# Designing a nanobody against a Luteitalea CdiI immunity protein

The target is a CdiI immunity protein domain-containing protein from Luteitalea sp., or possibly one domain of it.

Target sequence: MRSRKARTQGKRRRAKPVLVAVFPELTQVLQGYLHEDFGIEHGSAHEAIAAYRADASDEERARFNREVGRFLRMVHGARISAIRRILARDFRSAWAPRSVAELRSVLFDREDESKSL

Starting nanobody, numbered sequentially along the chain: QVQLQESGGGLVQSGGSLRLSCAASRNISSFNRFGWYRQAPGNQRELVASIYKGGHTFYVDSVKGRFTISRDIAENTVYLQMNSLNPEDTAVYYCKGYAYEGYYFENYWGKGTQVTVSS

Nothing was measured in the lab; the structures and the effects of mutations are all computed predictions.

## 1. E106Q

The first design carried E106Q, which appeared in the model to leave binding unaffected. In the binder's CDR3, E106 had formed a salt bridge with target R92. Neutral glutamine made no steady contact, and binder Y104 lost its hydrogen bond to the backbone of target D90, so both links seemed dispensable. The starting sequence remained the template.

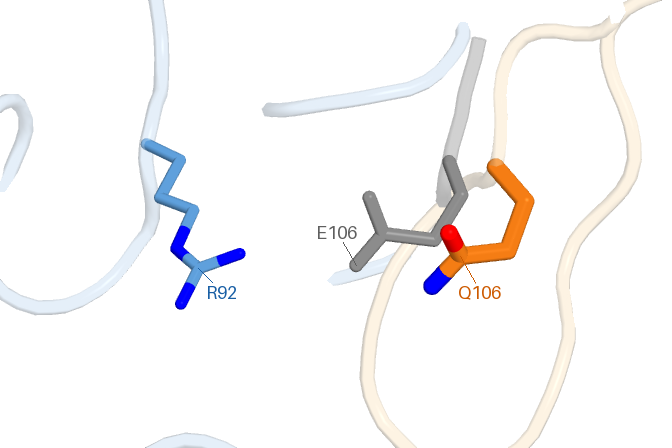
E106Q near target R92, with the old side chain gray, the new one orange and target residues blue. Here and below, any dashes link polar atoms that lie close in one sampled model; the text follows the consensus of the predictions, so the two can differ.

## 2. Y52F+Y98G+Y104N

Y52F+Y98G+Y104N, spanning CDR2 and CDR3, weakened predicted binding and was dropped. Binder Y52 had packed against target Y33, E41 and H42 and hydrogen-bonded to H35, E41 and H42. Phenylalanine, lacking the hydroxyl, kept only the packing. Binder G98 gave up a marginal contact with target E36, and N104 only grazed target V20 and R92, where tyrosine had packed. The missing hydroxyl was a plausible cause, though it was not isolated.

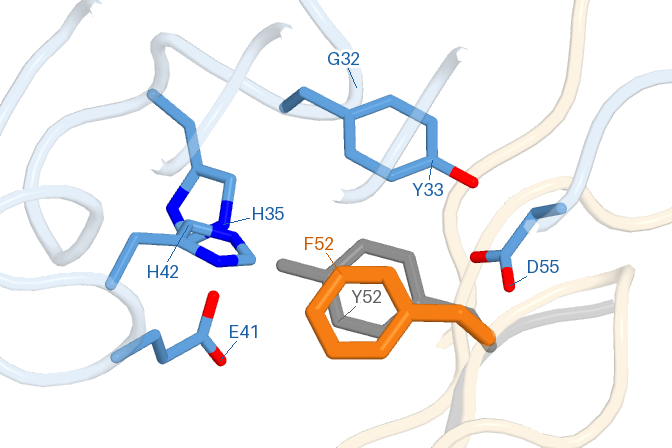
Y52F among target Y33, H35, E41 and H42.

## 3. F105L

With F105L, the binder was predicted to bind better, and this became the template. The CDR3 phenylalanine had lain against target Q28, Q31 and G32. Leucine packed only on Q31 and kept the backbone hydrogen bond to it. Binder R33 and K96 also lost salt bridges to target E41 and E36, and binder Y37 lost its hydrogen bond to target D37. These losses do not explain the gain, though a smaller side chain may have let the loop settle more comfortably.

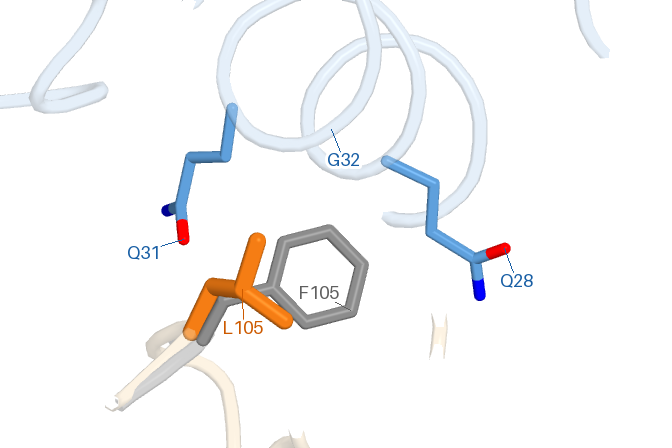
F105L beside target Q28, Q31 and G32.

## 4. N32H+Y100F+N107S

The predicted affinity of N32H+Y100F+N107S exceeded that of the template, and all three mutations were carried forward. In CDR1, asparagine had only brushed target G32 and Y33, whereas histidine packed on both and hydrogen-bonded to the G32 backbone. In CDR3, F100 extended the packing from target Q28 to Q31, while position 107 stayed out of contact. Binder R33 and Y103 gained hydrogen bonds to target H35 and Q31, respectively. A closer fit along this helix seemed likely, but no single mutation could be credited.

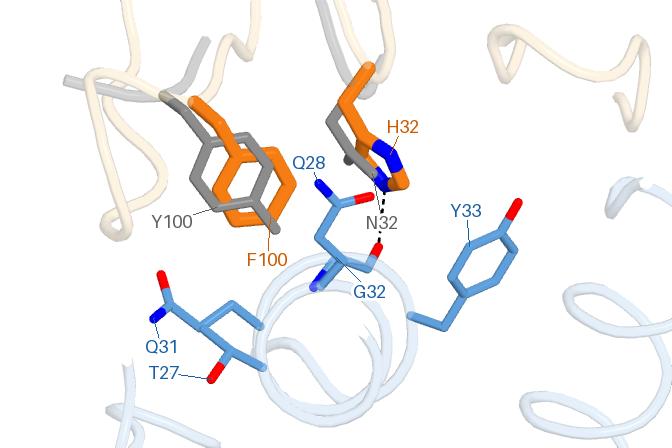
Y100F and N32H along target Q28, Q31, G32 and Y33.

## 5. I28V

When I28V was introduced, predicted binding held steady. Neither side chain made a lasting contact from this CDR1 position, so trimming a methyl group presumably mattered little to the target. The template kept I28.

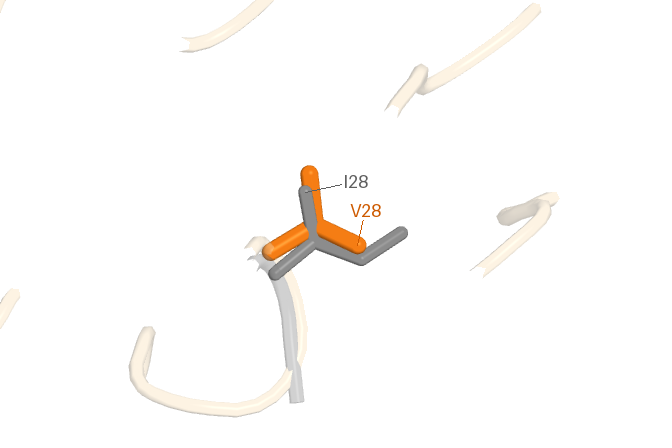
I28V, with no target residue close enough to draw.

## 6. A99I

The binder with A99I was comparable to the template in predicted binding. Although it sat next to F100 in CDR3, neither alanine nor the bulkier isoleucine engaged the target, so the extra hydrophobic surface apparently went unused. A99 stayed.

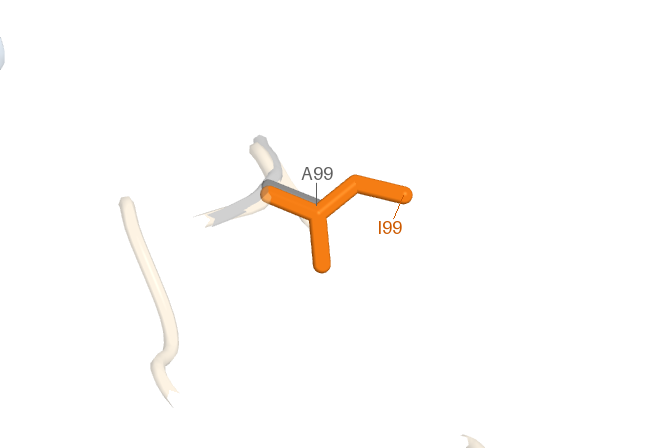
A99I, with no target residue within drawing range.

## 7. Y104F

Y104F was modeled next and appeared to make no real difference to binding. Phenylalanine packed on target V20 and R92 just as tyrosine had, suggesting that this CDR3 hydroxyl contributed little. The template was unchanged.

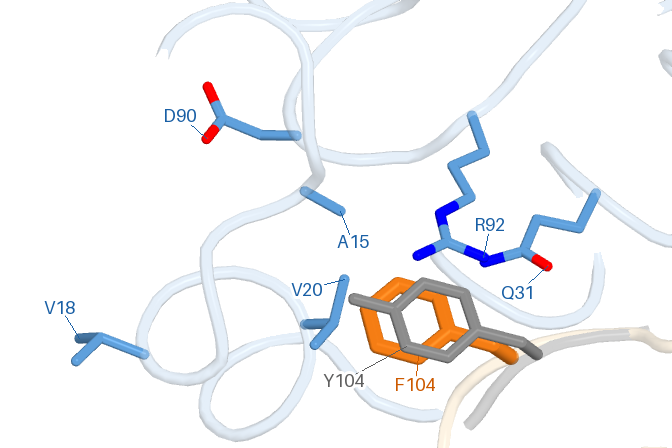
Y104F beside target V20, D90 and R92.

## 8. R33P

The CDR1 mutation R33P greatly weakened predicted binding and was discarded. Arginine had both packed on and hydrogen-bonded to H35, in a target loop; proline kept only the packing. Binder H32 and Y103 also lost hydrogen bonds, to target G32 and Q31, and a new salt bridge from binder K53 to target E60 did not compensate. Arginine probably helped seat its neighbors, and proline's rigid backbone may have added to the damage.

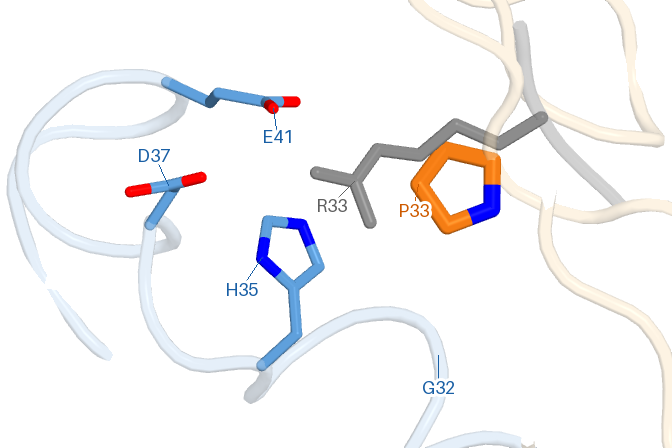
R33P near target G32, H35, D37 and E41.

## 9. R33S+Y52H+Y104Q

With R33S+Y52H+Y104Q, the binder was predicted to bind far worse, and the template stood. The short serine lost contact with target H35. Binder H52 kept packing on target Y33 and a hydrogen bond to E41, but no longer reached H35 or H42. Binder Q104 hydrogen-bonded to target R92 while leaving V20. Target H35 had thus lost both these partners, a likely cause, although the three effects could not be separated.

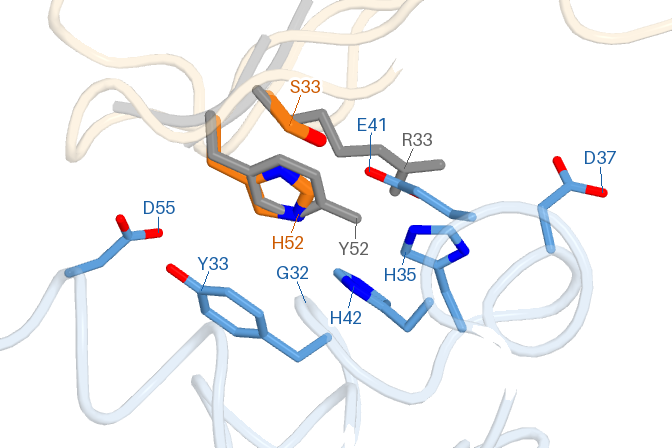
Y52H and R33S around target Y33, H35, E41 and H42.

## 10. R33Y+G54Y+Y103W

The computed affinity of R33Y+G54Y+Y103W trailed far behind the template's, so none was kept. The tyrosine replacing binder R33 packed on target H35 and E41 but hydrogen-bonded only to E41. Binder Y54 reached target Q28, Y33, D55 and E60. W103 still packed on target V20 and A21 but lost the backbone hydrogen bond to Q31. The added contacts made the result hard to explain, though losing arginine again was a reasonable suspect.

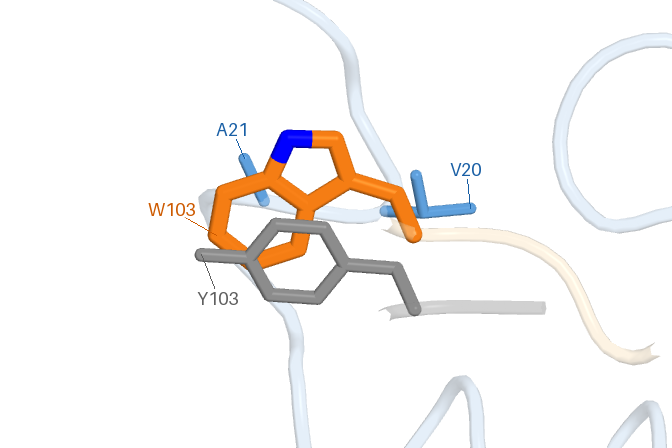
Y103W against target V20 and A21.

## 11. R33P+G54M+F100L

When R33P+G54M+F100L was introduced, predicted binding declined sharply, and the design was set aside. The binder shifted on the target, with P33 now resting on target G32 instead of H35. Binder M54 packed on target D55, but L100 lost the ring's contacts with Q28 and Q31, and binder H32 lost its hydrogen bond. R33P had been very costly alone, so the other two mutations could not be judged.

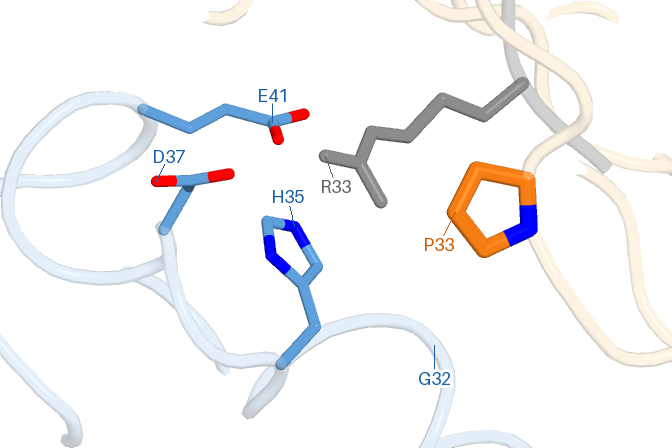
R33P with target G32, H35, D37 and E41.

## 12. S50H

The binder with S50H was predicted to be weaker than the template, which kept its serine. Histidine preserved this CDR2 position's hydrogen bond to target E41 and added packing on it. However, binder L47 came off E41, and binder H32 and R33 lost their hydrogen bonds to target G32 and H35. The larger side chain probably crowded a site that serine already satisfied.

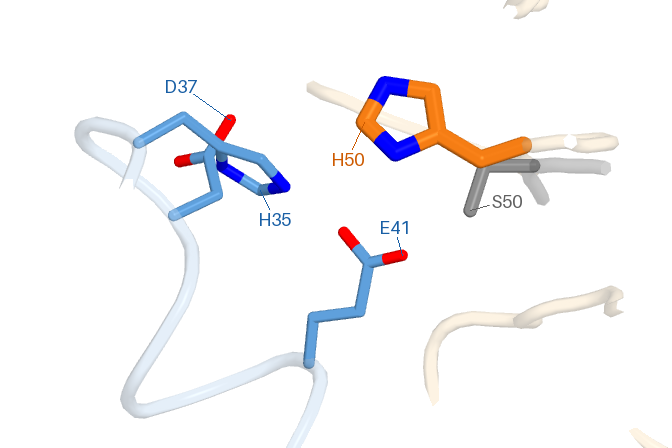
S50H near target H35, D37 and E41.

## 13. S50K+F100N+L105E

S50K+F100N+L105E appeared in the model to impair binding severely and was not retained. Binder K50 formed a salt bridge with target E41, and E105 kept leucine's contacts with target Q31. But the small, polar N100 made no steady contact, and binder H32 let go of target G32 and Y33. Crowding at position 50 and loss of the ring at 100 could both have contributed; the new charge pair was not enough.

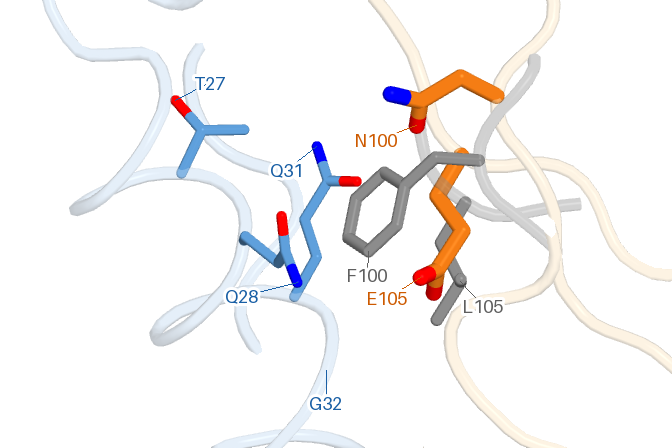
L105E and F100N beside target Q28, Q31 and G32.

## 14. R33E+F100L+L105H

R33E+F100L+L105H, in CDR1 and CDR3, markedly weakened predicted binding and was also dropped. Binder E33 still hydrogen-bonded to target H35, but placed a negative charge close to target E41, where repulsion would be expected. L100 only skimmed target Q28, while H105 kept the contacts with Q31. Although the effects were mixed together, a hydrogen bond to H35 evidently did not guarantee a good interface.

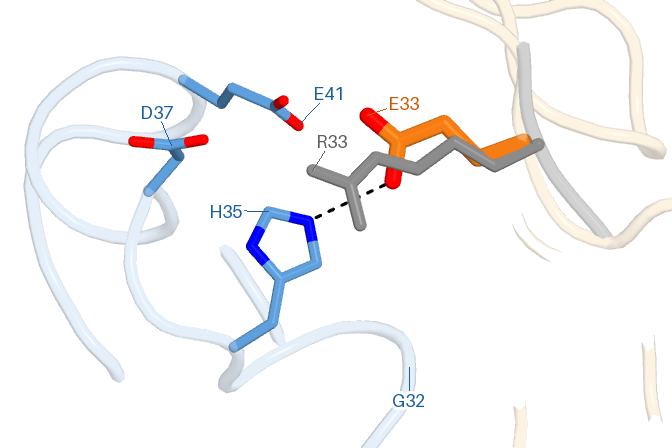
R33E near target H35, D37 and E41.

## 15. H56L+F58Y+Y104Q

With H56L+F58Y+Y104Q, the binder was predicted to bind about as well as before. In CDR2, L56 kept the packing on target A51 and added packing and a backbone hydrogen bond to D55. Y58 still lay on target I40 and E41 and gained a hydrogen bond to the I40 backbone. In CDR3, Q104 traded packing on target V20 for a hydrogen bond to R92. These positions seemed tolerant, although gains and losses may have canceled. The template stayed as it was.

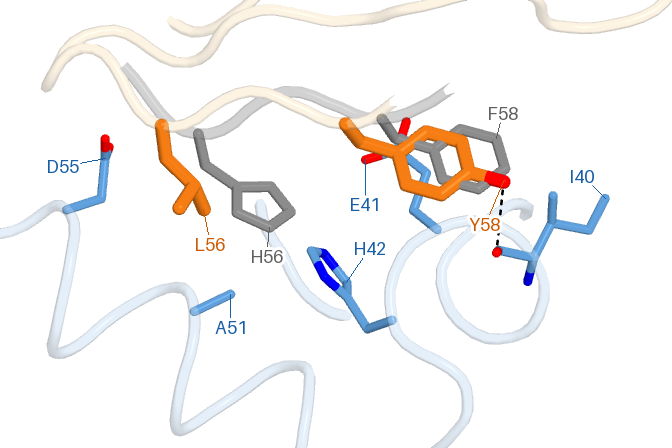
H56L and F58Y beside target I40, E41, A51 and D55.

## 16. Y52H

The predicted affinity of Y52H alone fell short of the template's, so tyrosine stayed. Histidine again held target Y33 and E41 without reaching H35 or H42. Binder R33 lost its hydrogen bond to target H35 and paired with D37, while binder L47 and H56 lost their packing. A shorter polar ring apparently could not span the site as tyrosine did.

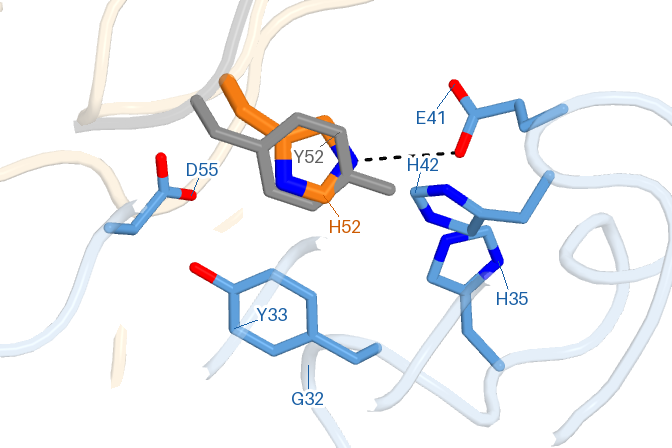
Y52H among target Y33, H35, E41 and H42.

## 17. T57I

When T57I was introduced, predicted binding improved, and this design became the template. Neither threonine nor isoleucine made steady contact with the target, so direct contacts do not explain the gain. The residue lies between binder H56 and F58, which both touched the target, and isoleucine's preference for an extended backbone may have steadied that part of CDR2.

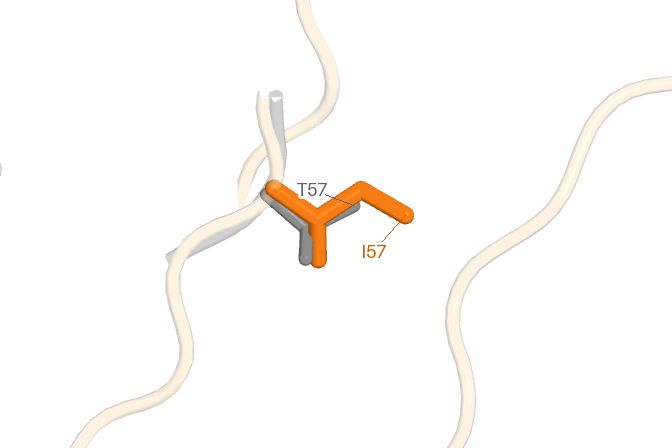
T57I, with no target residue near enough to show.

## 18. Y52L

The binder with Y52L was predicted to be far weaker than the new template and was discarded. Leucine packed only on target Y33, losing all of tyrosine's contacts with H35, E41 and H42. Binder L47 came off E41, and new salt bridges from binder R33 to target D37 and E41 did not make up the loss. This polar site seemed to need both the ring's reach and its hydroxyl.

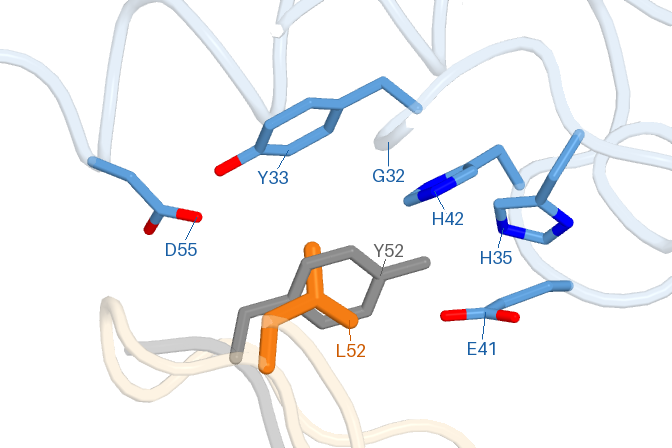
Y52L facing target Y33, H35, E41 and H42.

## 19. H32I+Y52N+Y103W

H32I+Y52N+Y103W appeared in the model to impair binding greatly, and the template was retained. Binder I32 kept packing on target G32 but lost the hydrogen bond and the contact with Y33. N52 only grazed target Y33 and D55, and W103 again packed on V20 and A21 without the backbone bond to Q31. Given the single mutations at position 52, losing that tyrosine probably accounted for much of the decline.

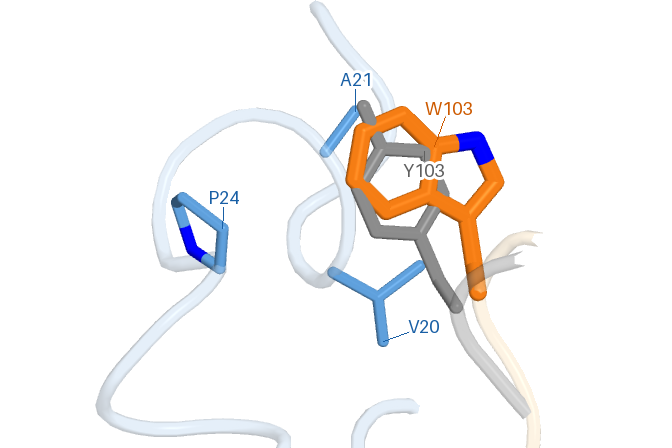
Y103W beside target V20, A21 and P24.

## What this target wants from a binder

The best design was number 17, carrying N32H+T57I+Y100F+F105L+N107S. It was predicted to bind far better than the starting nanobody, with a confidently modeled interface.

Final sequence: QVQLQESGGGLVQSGGSLRLSCAASRNISSFHRFGWYRQAPGNQRELVASIYKGGHIFYVDSVKGRFTISRDIAENTVYLQMNSLNPEDTAVYYCKGYAFEGYYLESYWGKGTQVTVSS

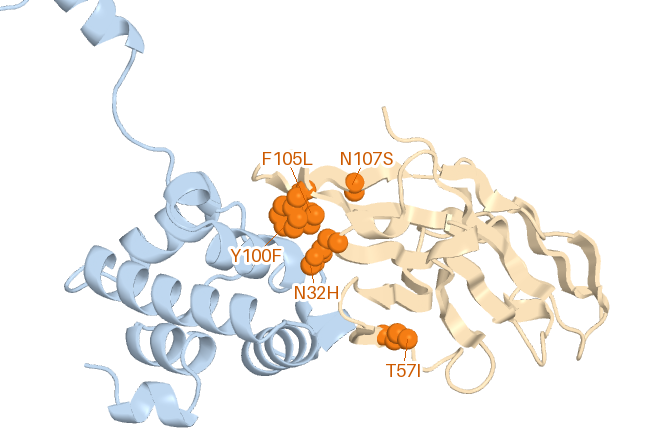
The final complex, with the target pale blue, the binder pale orange and side chains that differ from the start as orange spheres.

The predictions most clearly favor two binder residues. Y52 packs among target Y33, E41 and H42 and hydrogen-bonds to H35, E41 and H42. R33 lies on target H35 and, in the final model, hydrogen-bonds to the G32 backbone. Every design replacing either one lost ground. Beside them, target E41 appears best served by a small hydrogen-bonding residue at binder position 50, with L47 and F58 packing around it.

Along the target helix from V20 to Y33, the models favor histidine at binder position 32, aromatic rings at 100 and 103, and leucine over phenylalanine at 105, although only the last was tested alone. Isoleucine at 57 helps without a steady contact. Positions 28, 99, 104 and 106 tolerated substitution, as did 56 and 58 in combination.

The predictions argue against bulk at position 50, proline or a negative charge at 33, and anything at 52 that gives up tyrosine's reach or hydroxyl. They also give little reason to chase extra polar contacts: bonds to target E36, D37 and E60 repeatedly appeared in poorer designs and never made up for disturbing the center of the interface.